Student: A phenylalanine on one of the target's helices lies against two binder helices at once. The target is 8-oxo-dGTP diphosphatase from Negativicoccus succinicivorans: MQRKQPRQRTMGMSVKAIIWHRGRILILQKNDRPGRHPWEFPGGGLEFGEDFAAALRREVREETGLAVEILGPVGLWNFRRHLGRPLTGVMFICRADTEEVTLSFEHLAYRWVRPEELAEYPLHASLRKALAQIRPAQLAQAAKLAQQLVGENK

The starting design is an 89-residue minibinder: MTLEELKEVLAELGKGNNAKDAHEALGEQKNLTKEERKEAYKILGKIIVDSAFKASPQAKKHPAYAEALKKILYKQFLKQLEKGFKKEE

The predicted pose of the binder on its target:
């Protein structure tokens, strides 16, 4: 017998994607009520039977229409609130071959930004905490890796 | 179930690359002591980190870097775990 979770949106594990294309990363404006609309990375909770790669590709496809190459994990995003259990997210560096985004109903807008431009946006608190786990040099190195892979495939 | 039985369940779920199921199996245990829960969560942390690297074929190209990063991520997990258990005291 399959039962739905007793709480709405109760998730124990999640993924976030830092998606690079041509030196910029993708951020999405959350369609939350009422009136805040902070920016976040694409991603969401794992579903039954999913490993991290499956969940990441599914969430990114659903939220942005993009297919991505997963380059590697870069940080853990911890959020301990639901039911007293640790809620753990893993952030992955990814690469996309196109900047064409098709948003779902969950988001109002998207931007491709350079990492130094992130401070100009009202970022979701969970994203700010997750970014604090990644040193700036790691993010810069990920950008170089993403650019190298595009160049080497030509 | 006992801690030892849980460890066997977690090991099998980790082999199957299913960190979510391992997380849920641990979360369903009501009869573990605080110290037993801590030990089980440490095992879960290794499963999470190992599973994250299995998702990333590029890590195979840079094994020394991958091993260093695994240690960093596992330390991050342990730090947050300890913080959570201190709040329960």
């Amino acid at each position: 017998m399959q039962r739905k979770q007793p709480r709405q949106r109760t998730m124990g594990m999640s993924v976030k994607a830092i998606i690079w294309h041509r030196g910029r990363i993708l951020i999405l404006q959350k369609n939350d009520r009422p009136g805040r609309h902070p920016w976040e990375f694409p991603g969401g909770g794992l579903e039954f039977g999913e490993d991290f790669a499956a969940a990441l590709r599914r969430e990114v496809r659903e939220e942005t229409g993009l297919a991505v190459e997963i380059l590697g994990p870069v940080g853990l995003w911890n959020f301990r609130r639901h039911l007293g259990r640790p809620l753990t997210g893993v952030m992955f560096i990814c690469r996309a071959d196109t900047e064409e985004v098709t948003l779902s109903f969950e988001h109002l807008a998207y931007r491709w930004v350079r990492p130094e431009e992130l401070a100009e946006y009202p970022l979701h608190a969970s994203l700010r905490k997750a970014l604090a786990q990644i040193r700036p040099a790691q993010l810069a190195q990920a950008a170089k890796l993403a650019q190298q892979l595009v160049g080497e495939n030509k | 179930m006992t801690l030892e039985e849980l460890k066997e369940v977690l090991a099998e779920l980790g082999k199957g690359n299913n960190a979510k199921d391992a997380h849920e199996a641990l979360g369903e245990q009501k009869n573990l002591t605080k110290e037993e829960r801590k030990e089980a969560y440490k095992i879960l942390g290794k499963i999470i980190v190992d599973s994250a690297f299995k998702a990333s074929p590029q890590a195979k190209k840079h094994p020394a870097y991958a091993e260093a990063l695994k240690k960093i991520l596992y330390k991050q997990f342990l730090k947050q775990l300890e913080k959570g258990f201190k709040k329960e005291e």

How are its mutants compared?

Tutor: Each is ranked against the working design, the best so far. Structures and rankings alike come from a model's prediction of the interface, not from measurement.

Student: What does Y65→F/E88→N do to the binder?

Tutor: It ranks about the same, so we keep the start. Both positions are in helix 4. Y65 only grazes target Q141, while F65, without the hydroxyl, rests against target L145. N88 gives up the glutamate's faint touch on target G84.

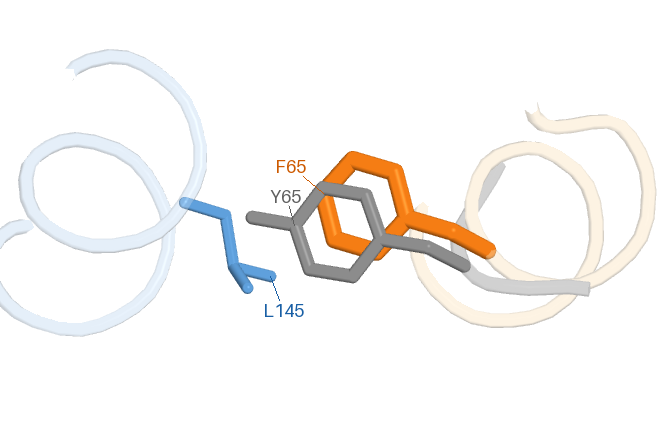
Y65→F beside target L145, with the old binder laid onto the new pose, the old side chain gray, the new one orange and the target blue. Throughout, dashed lines are the polar contacts of just the one model drawn; the text goes by what most predictions agree on, which may be fewer bonds.

Student: And Q58→Y?

Tutor: The ranking holds level. This loop glutamine hydrogen-bonds to target E69 and touches target L149, whereas tyrosine leans on target L71, apparently an even trade.

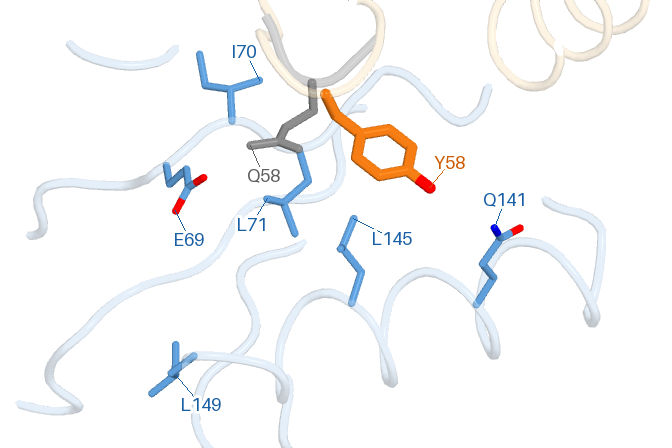
Q58→Y with target E69, L71 and L149.

Student: How does A52→P fare?

Tutor: Far worse. Binder A52, in helix 3, nestles among target F52, the phenylalanine you mention, and target P73 and F92. With proline, the model cannot place the binder reliably. Proline lacks the backbone NH a helix relies on, so it may distort this segment.

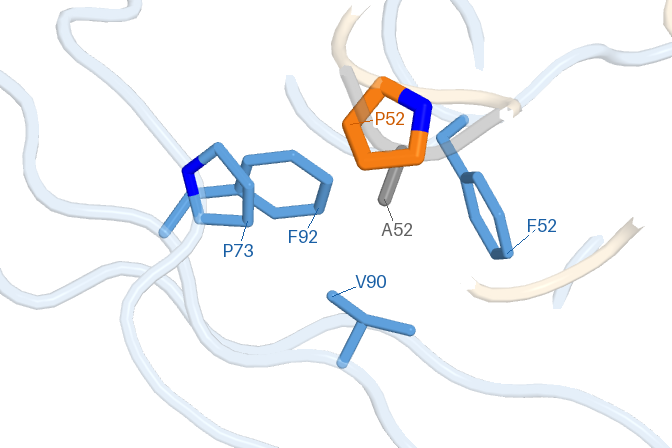
A52→P laid onto the earlier design's pose, with target F52, P73 and F92.

Student: What about G84→D?

Tutor: It ranks much the same. The helix 4 glycine just brushes target R80. Aspartate reaches target R81 and L83, with no evident benefit.

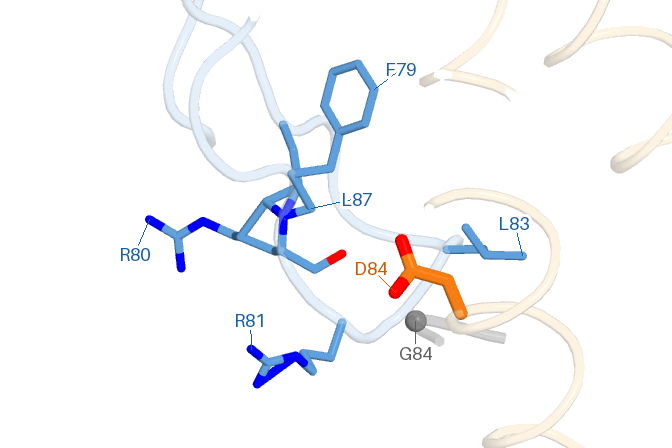
G84→D near target R80, R81 and L83.

Student: What comes of S56→M/F77→Y?

Tutor: This mutant ranks better and becomes the working design. Loop residue S56 skims the target strand from I70 to P73, while the longer, nonpolar methionine settles on target G72 and P73. In helix 4, Y77 sits against target L76, which F77 hardly reaches. Closer packing plausibly helps, but neither edit can take the credit alone.

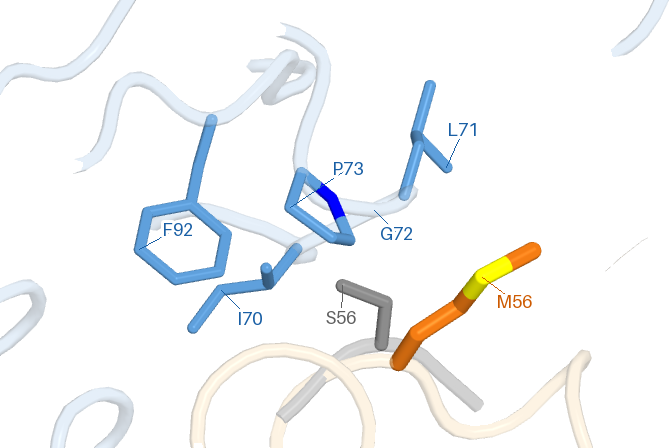
S56→M with target I70, L71, G72 and P73.

Student: And Y77→R/Q80→F?

Tutor: That ranks far worse. Arginine largely lets go of target L76. Nearby in helix 4, Q80 hydrogen-bonds to the backbone of target N78, which a phenylalanine side chain cannot do, although F80 bonds to N78 through its own backbone and touches target L76, W77 and Q133. Either the lost packing or the lost amide could be responsible.

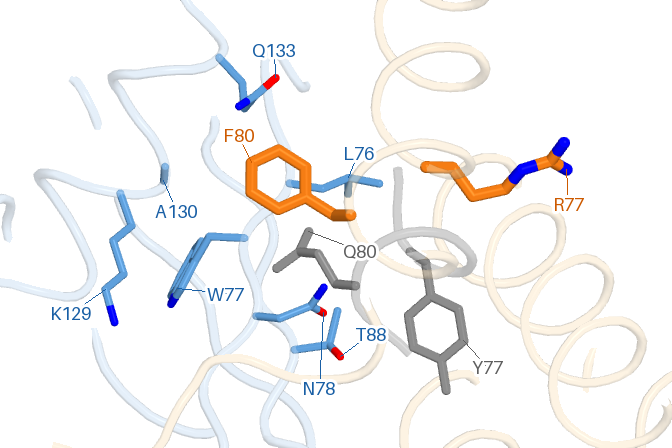
Y77→R/Q80→F with target L76, W77, N78 and Q133.

Student: Where does E24→Y land?

Tutor: It ranks better, and we carry it forward. Both side chains extend from helix 2 to target F48, an aromatic loop residue that probably prefers a less polar neighbour than a carboxylate. Contacts also shift elsewhere: binder E28 gains a salt bridge with target R85, and binder N17 loses its hydrogen bond to target D51.

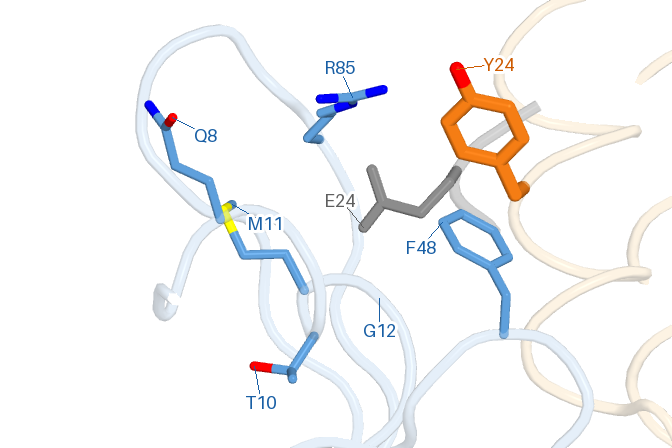
E24→Y with target M11, F48 and R85.

Student: What happens with Y24→V/F53→I?

Tutor: The pair ranks better and joins the working design. Valine still meets target F48, so that contact needs no ring. In helix 3, isoleucine takes over the phenylalanine's contact with target P73. Binder A19 now reaches target M13, and binder L69 reaches target P73. Smaller nonpolar side chains may let the helices seat more closely, though the two edits' effects cannot be separated.

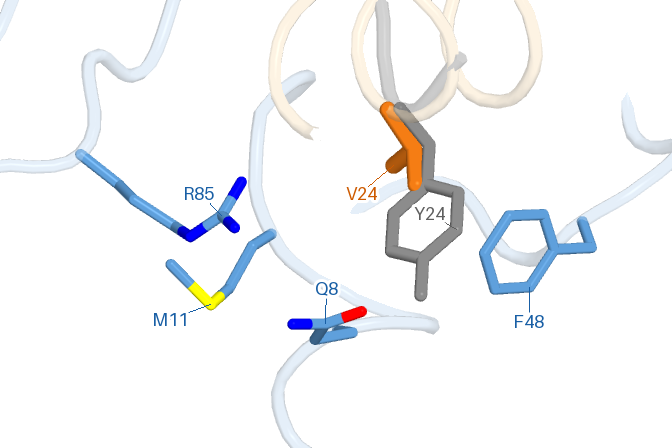
Y24→V with target M11, F48 and R85.

Student: How about D21→F/I48→E?

Tutor: It ranks much worse. In helix 2, F21 stays against target F48 but loses the aspartate's hydrogen bond to the backbone of target G49. In helix 3, binder I48 covers target M13, F52 and T88, and glutamate drops the F52 contact. A charge on that greasy patch is a likely cost, but either edit may contribute.

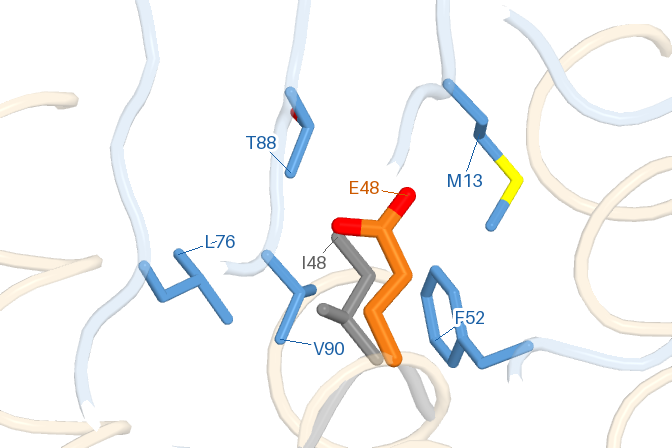
I48→E with target M13, F52 and T88.

Student: And A52→W/K61→N?

Tutor: This one ranks far worse, with no dependable placement of the binder. Tryptophan probably overfills the alanine's space among target F52, P73 and F92. Binder K61, in a loop, touches target N153 beforehand, so its edit could matter too.

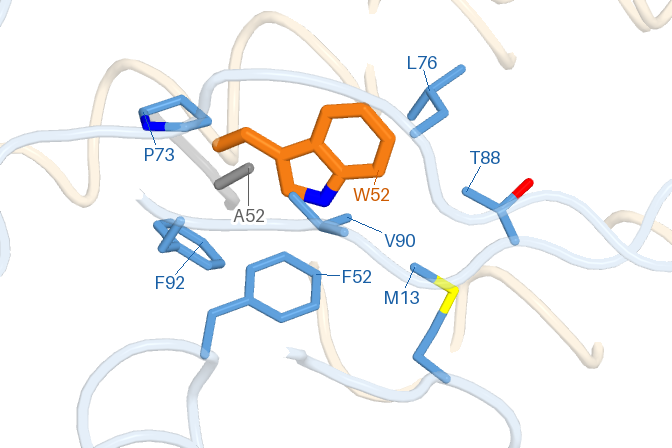
A52→W with target F52, P73, V90 and F92.

Student: What does G27→Y/M56→S give?

Tutor: A similar ranking, so the working design keeps G27 and M56. In helix 2, tyrosine reaches target M11 and P86, where glycine has no lasting contact. Serine replaces methionine's packing with hydrogen bonds to the backbone of target I70, L71 and G72. Either serine serves equally well here, or the edits offset each other.

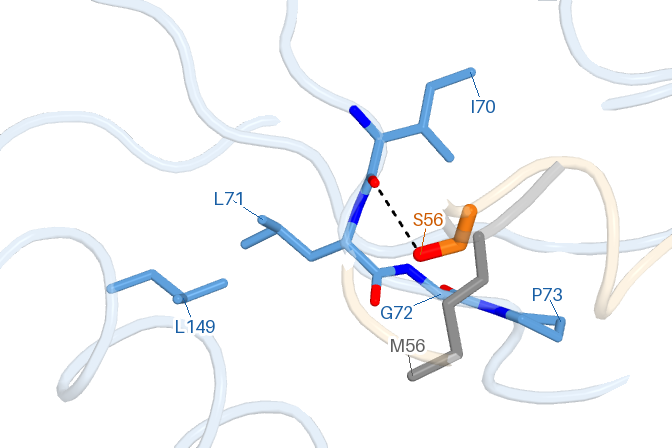
M56→S with target I70, L71, G72 and P73.

Student: What about Y65→F alone?

Tutor: There is no real change in rank. Both rings lie against target L145 and L149, suggesting that the hydroxyl adds little.

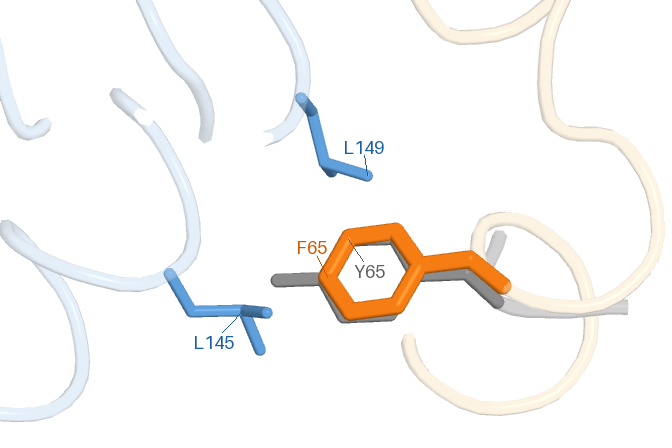
Y65→F with target L145 and L149.

Student: How does A52→R/L73→I compare?

Tutor: It ranks far worse, and the model finds no convincing arrangement of the complex. A long, charged arginine seems ill suited to the alanine's nonpolar niche. However, binder L73 in helix 4 rests on target P73 and G75, and isoleucine's different branching could also hurt.

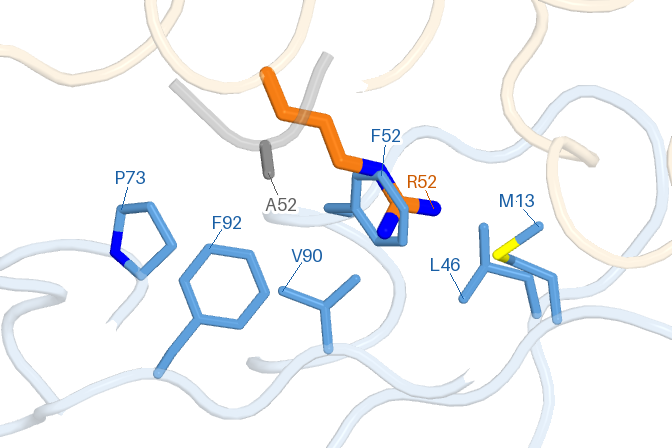
A52→R laid onto the earlier design's pose, with target F52, P73 and F92.

Student: And D21→E?

Tutor: It ranks about level. Glutamate keeps the charge, the contact with target F48 and the hydrogen bond to the backbone of target G49, so the extra length seems tolerated.

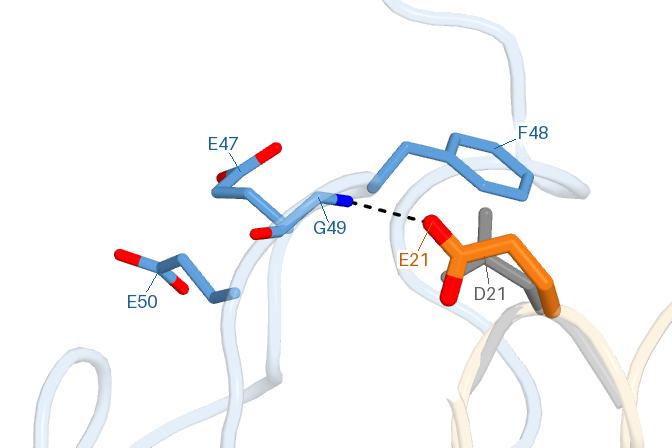
D21→E with target F48 and G49.

Student: What is the effect of E88→Q?

Tutor: The ranking hardly moves. In the working design, E88 forms a salt bridge with target R80, which neutral glutamine only brushes. That bridge, at the binder's tip, appears dispensable.

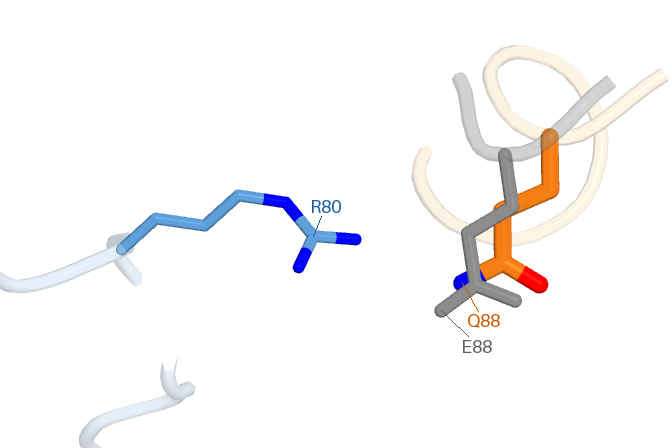
E88→Q with target R80.

Student: And D21→E/L69→Q?

Tutor: It ranks about the same, and neither edit is kept. E21 preserves the aspartate's contacts. In helix 4, leucine's packing against target P73 gives way to a glutamine hydrogen bond to that proline's backbone, which may compensate.

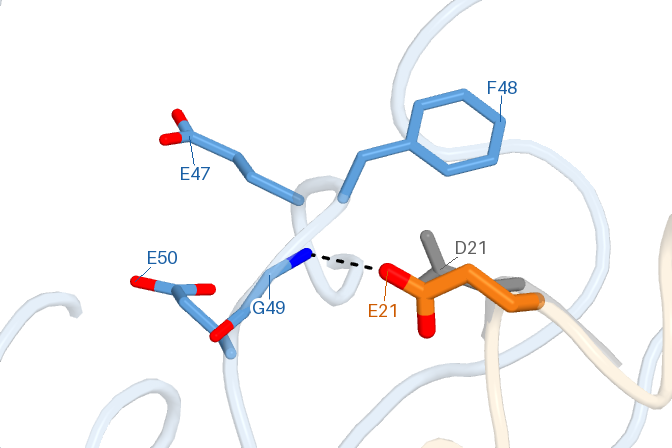
D21→E with target E47, F48, G49 and E50.

Student: Which design ranks best overall?

Tutor: The one carrying E24→V/F53→I/S56→M/F77→Y, which ranks far better than the start and has a confidently predicted interface: MTLEELKEVLAELGKGNNAKDAHVALGEQKNLTKEERKEAYKILGKIIVDSAIKAMPQAKKHPAYAEALKKILYKQYLKQLEKGFKKEE

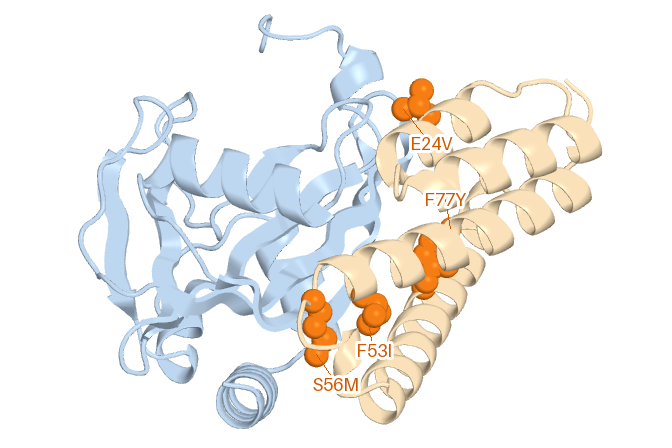
The whole final complex, with the target pale blue, the binder pale orange and the side chains that differ from the start as orange spheres.

Student: So what does this target want from a binder?

Tutor: The predictions favor a nonpolar centre on helix 3: a tiny A52 among target F52, P73 and F92, flanked by I48 on target M13 and F52, and I53 on target P73. On helix 2, they favor tyrosine or valine at binder position 24 against target F48, and accept either acidic residue at 21 for bonding to the target's backbone. M56 and Y77 are favored as a pair, while Q76 and Q80 supply hydrogen bonds to the backbone of the target strand at L76 and N78. Binder positions 58, 65, 84 and 88 look tolerant of the edits tried.

The predictions argue against proline at binder position 52. From paired edits only, they also warn against bulk or charge there, against charge at binder positions 48 and 77, and against replacing the hydrogen-bonding D21 or Q80 with phenylalanine.